# Supplementary Note: Mutational analysis of a three-helix minibinder against molybdopterin converting factor subunit 1

## The starting design and its pose

The target was molybdopterin converting factor subunit 1 from Alteromonadaceae, a small protein of molybdenum cofactor biosynthesis whose chain ends in a Gly-Gly motif. Every structure and every effect on binding reported here was computed by a model that scores the interface; none was measured.

Target sequence: MLKVLFFGQIRERLATDQLSLDIAQLPTPLTVKALCEYLASKGEQWRELITTHSCLIAVNQTMANLDTPINGHDEVAIFPPVTGG

Starting design, 94 residues: GLSPAERNLEEFKRDLRSLSEVDVEGLSPEEFEKFMEKIKKAFQKLPKLFKDSGMPKEDIKYLAKIRGKNMEKEYKKYEKKNKKKKKKKKKKKQ

Structure prediction before any mutation:
């Protein structure tokens, strides 16, 4: 299972500290960008909080970019943008 | 605008995002030292900045782990390049 961890205001506003996702149910190929788009599609608040341009994103505790591939047992951490921006 | 703490955090995030795009294997030893020092300095400020913004202690601890992993990864990548090439570099001559 892919584990997605939410930090700061993302965790608090979504009332969710993590998700476990079955990679078979996710877009192929799965990248950081694709995962963020999937998460943003879950609702208006998700779309507001999960942005590929503002969030700090790590895969397996290593800084990632939009094209970083994601595997089914990976851990993805998403940190919020700073307020106002 | 952004408060000073918020601005510093945005600069940190921008720096980290750009670090994943740097071609570490193409750096001279001097450039690599500057690159690693830039990473170290950026991460050193982060716990204080997050604490000032009210970020929970556990979130700060997780960021510290990311710092360690990133520095280790870049150092290992650079070491692999050095093992494949002679100790002395032609470009070092001036």
């Amino acid at each position: 299972m892919l584990k997605v961890l939410f930090f700061g205001q993302i965790r608090e506003r979504l009332a969710t500290d993590q998700l476990s996702l079955d990679i078979a149910q996710l877009p192929t190929p799965l990248t950081v960008k694709a995962l963020c788009e999937y998460l943003a599609s879950k609702g208006e608040q998700w779309r507001e909080l999960i942005t590929t341009h503002s969030c700090l994103i790590a895969v397996n505790q290593t800084m990632a970019n939009l094209d970083t591939p994601i595997n089914g047992h990976d851990e993805v951490a998403i940190f919020p943008p700073v307020t106002g921006g | 605008g952004l408060s000073p703490a918020e601005r510093n955090l945005e600069e940190f995030k921008r720096d980290l995002r750009s670090l994943s795009e740097v071609d570490v294997e193409g750096l001279s030893p001097e450039e690599f030292e500057k690159f690693m020092e830039k990473i170290k300095k950026a991460f050193q400020k982060l716990p204080k900045l997050f604490k000032d913004s009210g970020m929970p202690k556990e979130d700060i601890k997780y960021l510290a782990k990311i710092r360690g992993k990133n520095m280790e990864k870049e150092y290992k990548k650079y070491e692999k390049k050095n093992k494949k090439k002679k100790k002395k570099k032609k470009k070092k001559k001036q």

The binder was modelled as three helices. Helix 1 ran beside the target's C-terminal residues, with Glu6 against Thr83, Leu9 against Val82, and Lys13 hydrogen-bonded to the backbone of Ser54. Helix 3 crossed the strands. There, Tyr62 covered Leu5, Phe7, Gln61, Ala77 and Phe79 and hydrogen-bonded to Glu75, while Asp59 formed a salt bridge with the target's Arg11. Farther along helix 3, Ile66, Lys69 and Asn70 reached the loop around Gln61 to Met63. Met55, in the loop before helix 3, lay on Phe79. This design served as the first template.

## Helix 3, from its tail to its centre

The first mutant carried lysine 87 to leucine. The mutation is predicted to be tolerated, ranking about level with the template, which was kept. Residue 87 lies in the lysine-rich tail of helix 3 and had no steady target contact as either lysine or leucine, which probably explains the small effect. The model also lost the contact between the binder's Lys13 and the target's Leu56.

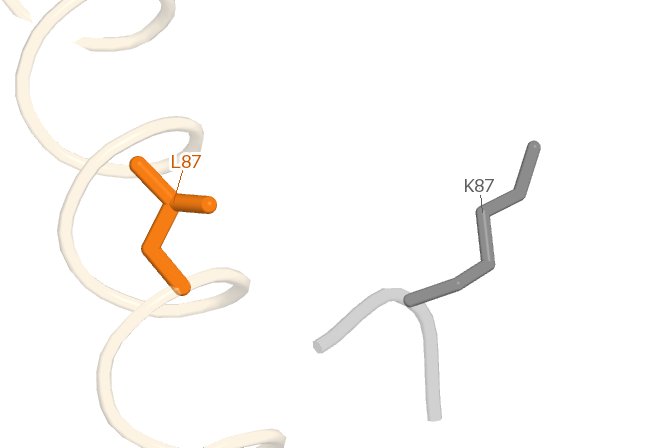
Close-up of lysine 87 to leucine, with the old side chain in gray and the new one in orange; no residue of the target, which is coloured blue in these views, is close enough to be drawn. In every panel, a dashed line is a polar contact in that particular model; the text goes by what most predictions agree on, which may be fewer bonds.

The next mutant combined leucine 16 to valine with tyrosine 62 to arginine. It scored below the template, which stayed in place. Leu16 had rested on Met63, and Tyr62 had filled the largely nonpolar patch described above. Neither replacement was placed reliably, so its new contacts are unknown. A charged arginine may suit that patch poorly, but the pair does not show which mutation did the harm.

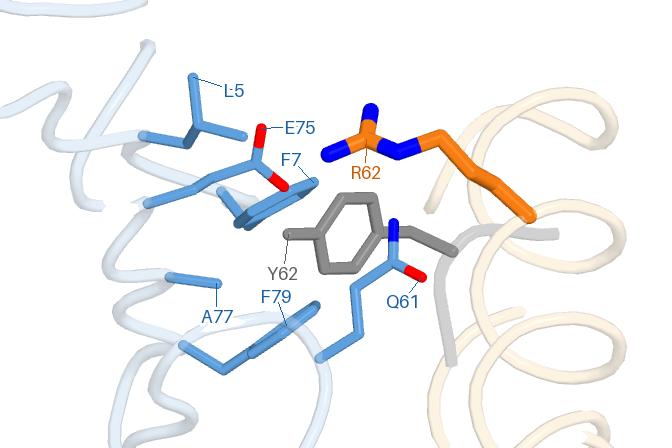
Close-up of tyrosine 62 to arginine, with target residues Leu5, Phe7, Gln61, Glu75, Ala77 and Phe79.

## Helices 1 and 2 beside the target's C-terminal residues

Leucine 9 to tyrosine was then paired with glutamate 21 to alanine. The modelled interface improved, and this mutant became the template. Leu9 had touched only Val82; Tyr9 lay against Pro81 and Val82 and hydrogen-bonded to the backbone of Ser54. Residue 21 had no steady contact before or after. Tyrosine offers both an aromatic face and a polar hydroxyl, which may suit this mixed surface, although the pair leaves the contribution of alanine 21 open.

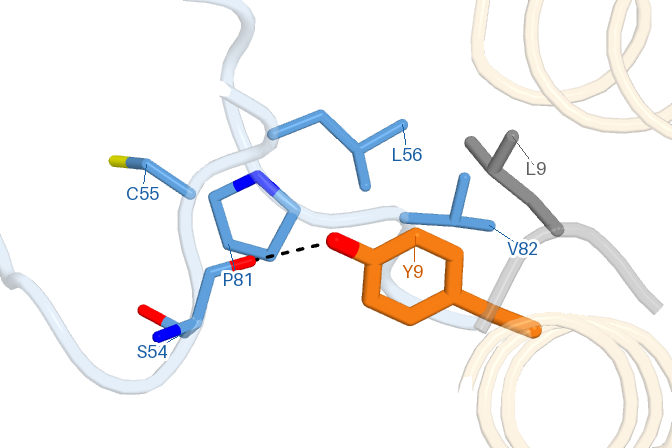
Close-up of leucine 9 to tyrosine, with target residues Ser54, Cys55, Leu56, Pro81 and Val82.

The same position was tested alone with tyrosine 9 to lysine. This mutation is predicted to be damaging, and the template was retained. Lys9 still reached Val82 but lost Pro81 and the hydrogen bond to Ser54, and neighbouring Glu6 lost its contacts with Thr83 and Gly84. The lysine chain presumably could not replace the aromatic ring.

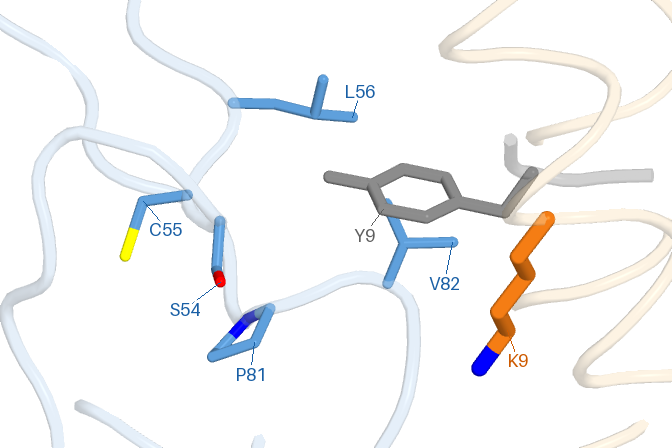
Close-up of tyrosine 9 to lysine, with target residues Ser54, Cys55, Leu56, Pro81 and Val82.

On helix 2, phenylalanine 50 to tyrosine was made alone. It is expected to enhance affinity, and it was carried forward. Phe50 had sat among Leu56, Phe79 and Val82. Tyr50 kept all three, added Pro80 and hydrogen-bonded to the Pro80 backbone. The likely benefit is a polar group gained without losing the aromatic ring.

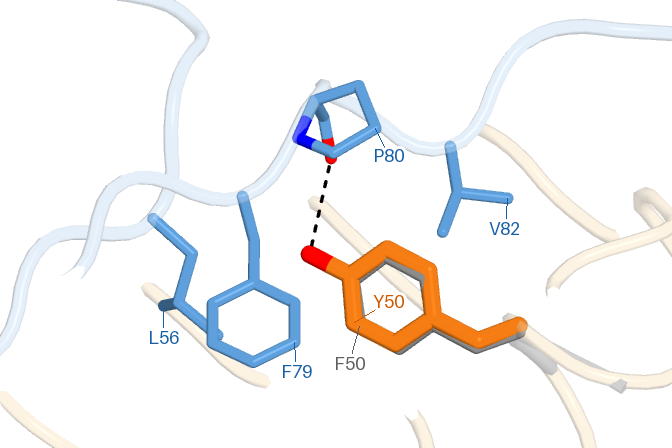
Close-up of phenylalanine 50 to tyrosine, with target residues Leu56, Phe79, Pro80 and Val82.

Tyrosine 9 to leucine restored the original residue in the new template. The mutant ranked worse and was not adopted. Leu9 kept Val82 but lost Pro81 and the hydrogen bond to Ser54, while Glu6 lost Gly84. Because this mutation stood alone, it supports tyrosine 9 itself as favorable in the model.

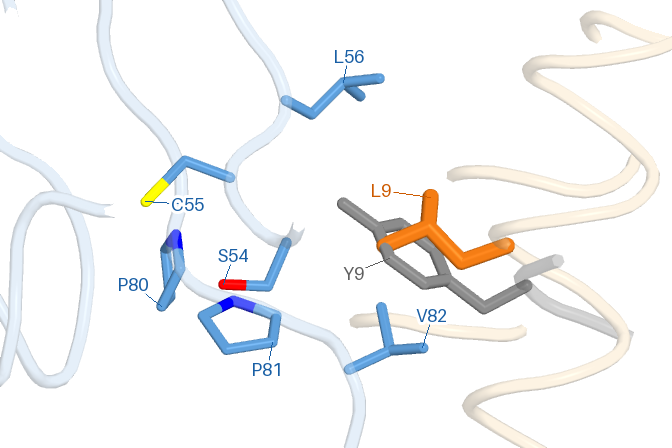
Close-up of tyrosine 9 to leucine, with target residues Ser54, Cys55, Leu56, Pro80, Pro81 and Val82.

Alanine 5 to leucine was joined with tyrosine 62 to isoleucine. Together they are expected to reduce affinity, so the template stood. Leu5 of the binder gained a firmer contact with Val82, but Ile62 kept only Phe7 and Phe79 from the contacts of Tyr62. Isoleucine is nonpolar but smaller and not aromatic, a plausible reason for the loss.

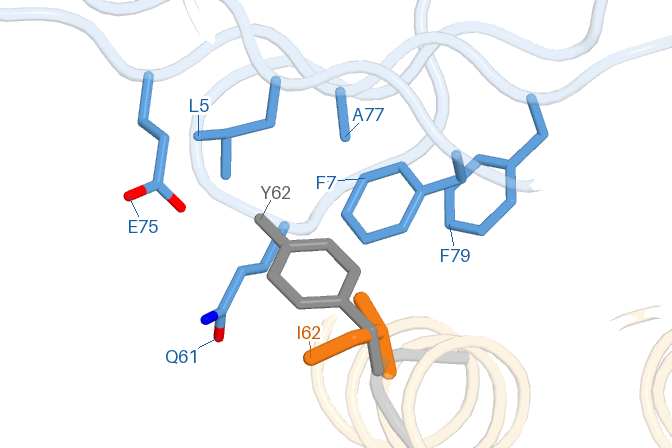
Close-up of tyrosine 62 to isoleucine, with target residues Leu5, Phe7, Gln61, Glu75, Ala77 and Phe79.

Glutamate 6 to threonine, near the start of helix 1, came next. It is predicted to be tolerated, with essentially no change in rank, and the template was kept. Glu6 had lain against Thr83 and Gly84 and hydrogen-bonded to the Gly84 backbone. Thr6 gave up the packing but kept the hydrogen bond, which may be why so little changed.

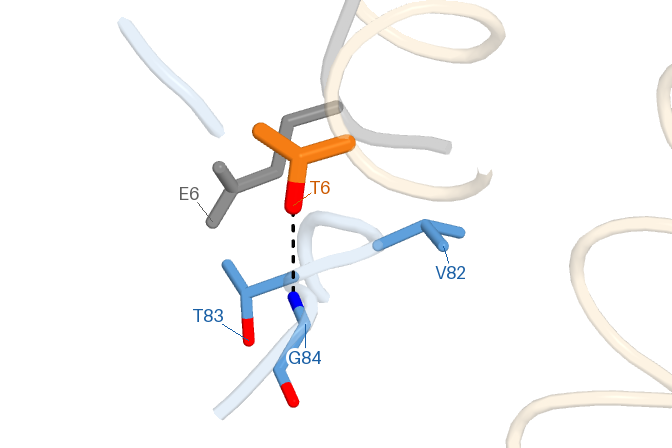
Close-up of glutamate 6 to threonine, with target residues Val82, Thr83 and Gly84.

## Helix 2 and the start of helix 3

Tyrosine 50 to valine was combined with leucine 63 to glycine. The modelled interface deteriorated greatly, and the template was unchanged. Tyr50 had contacted Leu56, Phe79, Pro80 and Val82, and Leu63 had touched Phe79. Neither new residue was placed reliably. Both mutations remove nonpolar bulk, and glycine also tends to loosen helices, but their effects cannot be separated.

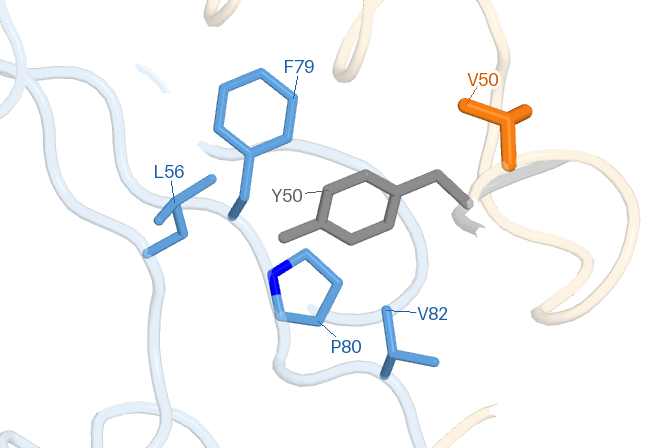
Close-up of tyrosine 50 to valine, with target residues Leu56, Phe79, Pro80 and Val82.

Leucine 46 to valine accompanied aspartate 59 to proline. This mutant scored far below the template and was set aside. Leu46 had rested on Leu56; Asp59 had touched Phe7, hydrogen-bonded to the Gly8 backbone and paired with Arg11. Proline has no charge with which to keep that salt bridge, and it fits poorly within helices. The uncertain model cannot confirm either cause or exclude a part for valine 46.

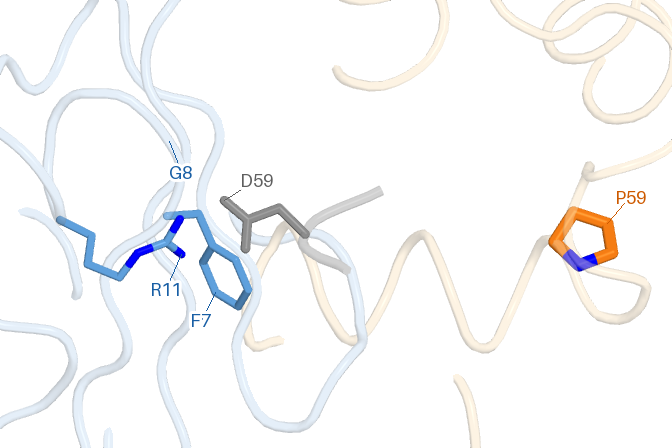
Close-up of aspartate 59 to proline, with target residues Phe7, Gly8 and Arg11.

## The outer contacts at Gly84, Gln61 and Met63

Glutamate 6 to lysine was paired with lysine 69 to glutamate. The mutant ranked worse, leaving the template as it was. Lys6 kept Thr83 but lost both its contact with Gly84 and the hydrogen bond there, whereas Glu69 still lay against Gln61, as Lys69 had. The visible loss was therefore at position 6, though the charge change at 69 may also have counted.

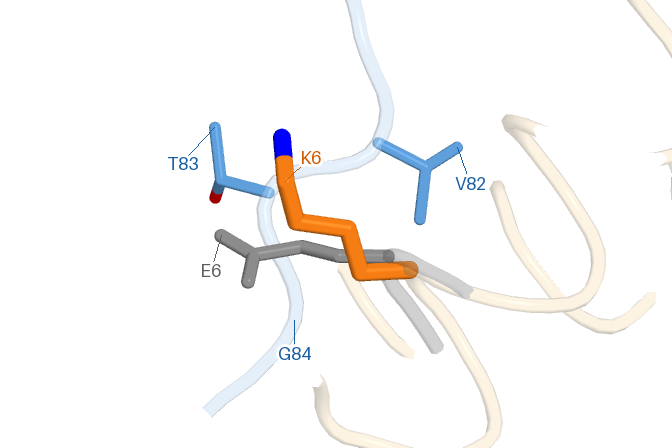
Close-up of glutamate 6 to lysine, with target residues Val82, Thr83 and Gly84.

Leucine 16 to isoleucine was made with asparagine 70 to serine. The pair is predicted to be advantageous and became the template. Yet Ile16 only grazed Met63, and Ser70 kept the hydrogen bond to the Met63 backbone while losing the packing on Thr62 and Met63. The binder's Phe12 newly touched Met63, and Lys73 lost Thr62. These contacts do not clearly explain the gain.

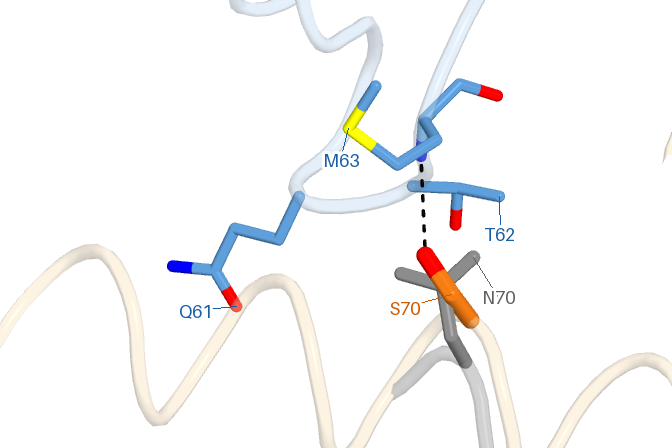
Close-up of asparagine 70 to serine, with target residues Gln61, Thr62 and Met63.

Phenylalanine 32 to leucine was then combined with tyrosine 62 to phenylalanine. The result was neutral, and the template remained. Residue 32 had no steady contact in either form. Phe62 kept every packing contact of Tyr62 and lost only the hydrogen bond to Glu75, which suggests that the ring mattered more than the hydroxyl. Small shifts elsewhere included the loss of Leu49 from Val82.

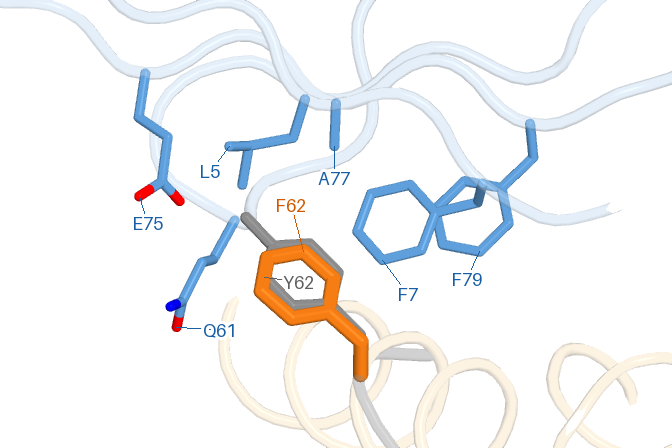
Close-up of tyrosine 62 to phenylalanine, with target residues Leu5, Phe7, Gln61, Glu75, Ala77 and Phe79.

## Helix 1 and the connecting loop

Lysine 13 to arginine was tested with leucine 49 to lysine. Together they are predicted to be severely damaging, and the template was kept. Lys13 had hydrogen-bonded to the His53 backbone; Arg13 instead lay against Ser54 and Leu56. Lys49 still touched Val82, but Glu6 lost Thr83 and Gly84. Placing a charge on nonpolar Val82 may have been costly, though arginine 13 could equally be involved.

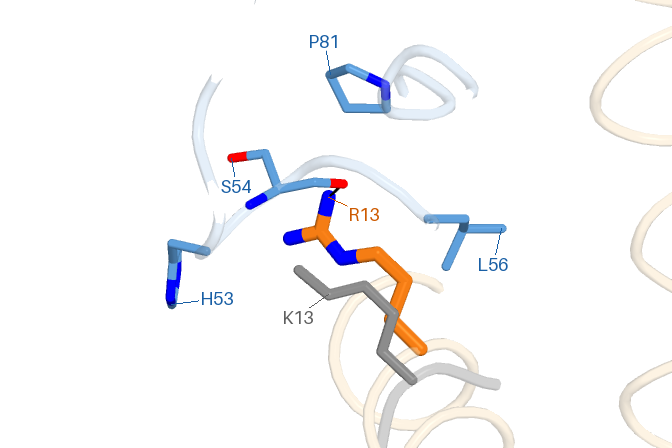
Close-up of lysine 13 to arginine, with target residues His53, Ser54, Leu56 and Pro81.

Serine 20 to methionine was introduced with proline 29 to lysine. The mutant ranked better than the template and replaced it. Ser20, toward the end of helix 1, had no steady contact, whereas Met20 reached Met63, Ala64 and Asn65. Residue 29 touched nothing steadily in either form. The new nonpolar contact is the likelier source of the gain, but lysine 29 was never tested apart from it.

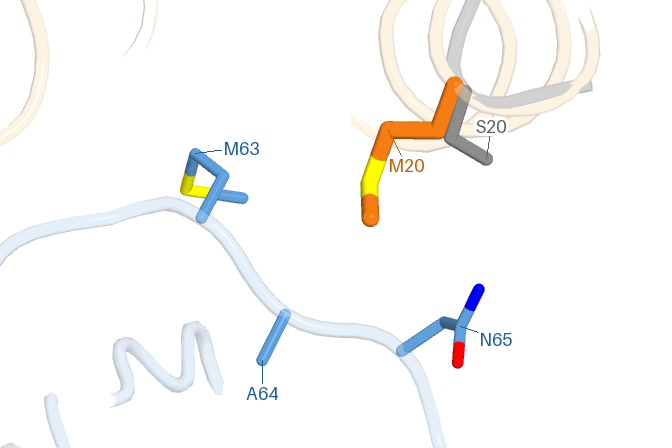
Close-up of serine 20 to methionine, with target residues Met63, Ala64 and Asn65.

In the connecting loop, methionine 55 to asparagine was joined with proline 56 to tyrosine. The modelled interface deteriorated greatly, and the mutant was dropped. Met55 had covered Phe79 and Pro80; Asn55 only brushed Arg11, and Tyr56 made slight contact with Gly8 and Glu12. The whole pose shifted and Glu6 lost its contacts, despite new ones from Lys13 and Ile16. Polar asparagine is a poor substitute for methionine on a nonpolar patch, but tyrosine 56 may share the blame.

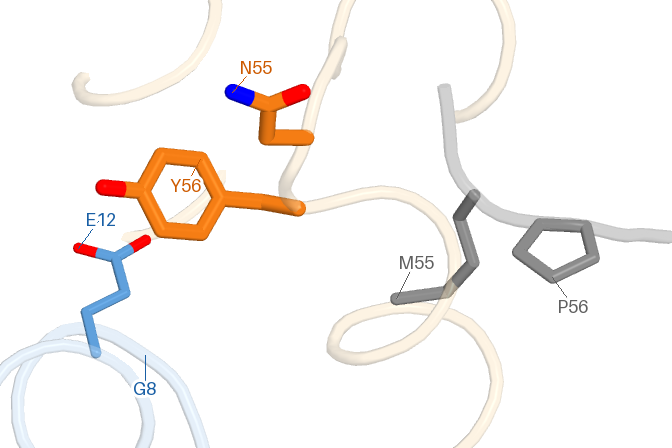
Close-up of methionine 55 to asparagine and proline 56 to tyrosine, with target residues Gly8 and Glu12.

Lysine 13 to tryptophan was paired with methionine 55 to isoleucine. This mutant, too, scored far below the template, which stayed. Trp13 gained Leu56 and Phe79 but gave up the hydrogen bond to His53, and Ile55 had no steady contact. Glu6 and Tyr9 also lost hydrogen bonds to Gly84 and Ser54. Tryptophan's bulk may have disturbed helix 1, although the loss of Met55 is an equally reasonable explanation.

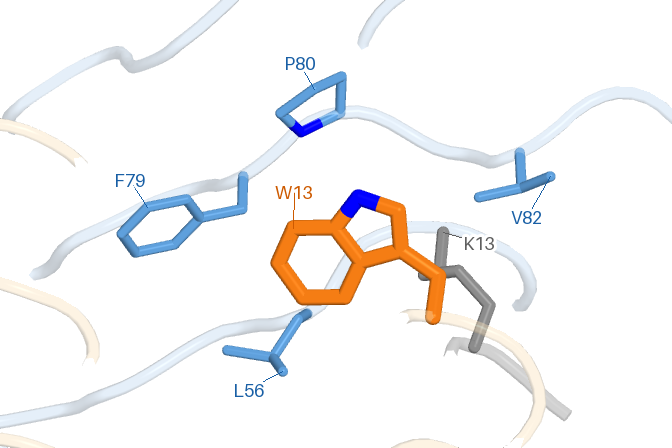
Close-up of lysine 13 to tryptophan, with target residues Leu56, Phe79, Pro80 and Val82.

Glutamate 6 to threonine returned, now with tyrosine 50 to leucine. The pair is expected to reduce affinity strongly, and the template was retained. Thr6 hydrogen-bonded to the backbones of Val82 and Gly84, but Leu50 barely met Val82, losing Phe79, Pro80 and the hydrogen bond there. Since threonine 6 alone had been neutral in an earlier template, the loss of the tyrosine is the likelier cause.

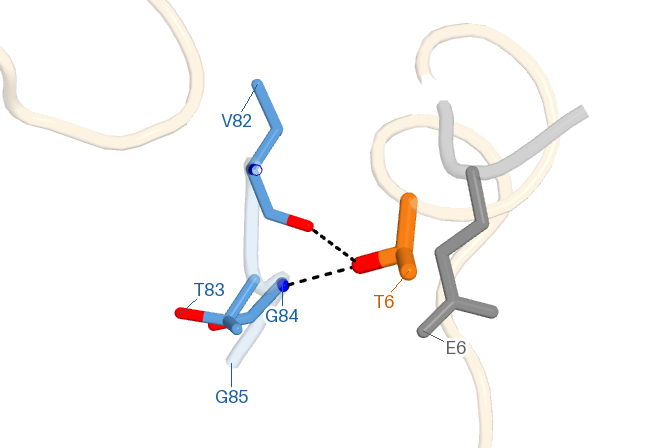
Close-up of glutamate 6 to threonine, with target residues Val82, Thr83, Gly84 and Gly85.

The best design overall was thus the template formed with methionine 20 and lysine 29. It also carried tyrosine 9, isoleucine 16, alanine 21, tyrosine 50 and serine 70, and is predicted to bind far better than the starting design.

Final design: GLSPAERNYEEFKRDIRSLMAVDVEGLSKEEFEKFMEKIKKAFQKLPKLYKDSGMPKEDIKYLAKIRGKSMEKEYKKYEKKNKKKKKKKKKKKQ

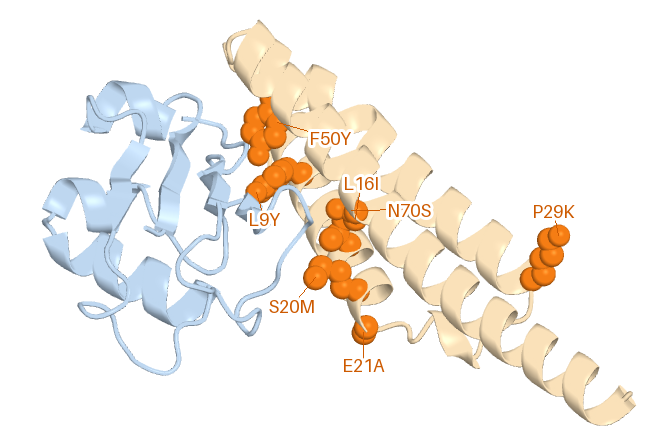
The whole final complex, with the target in pale blue, the binder in pale orange, and the side chains that differ from the starting design as orange spheres.

## What this target wants from a binder

The predictions favor aromatic side chains at three positions. Tyrosine 9 has the clearest support, since lysine and leucine each ranked worse on their own; it serves Pro81, Val82 and nearby backbone. Tyrosine 50 improved on phenylalanine in a single mutation, while valine and leucine fared far worse in pairs. At position 62, over Phe7 and Phe79, phenylalanine appeared as acceptable as tyrosine, whereas arginine and isoleucine accompanied losses.

Position 6 appears to need a side chain that can hydrogen-bond to the Gly84 backbone: glutamate and threonine served, while lysine lost that bond in a mutant that ranked worse. Near Met63, the predictions favor methionine at 20 and accept a small polar serine at 70, though both arrived with other mutations.

More tentatively, they favor keeping methionine at 55 against Phe79 and Pro80, lysine at 13, leucine at 49 and aspartate at 59 facing Arg11. Every replacement tried there ranked far worse, but always in company. What to avoid, on this evidence, is charge or lost bulk on the nonpolar patch around Phe79, Pro80 and Val82, and proline where Asp59 meets Arg11. Positions without target contact, such as 87, offered little to gain or lose in the model.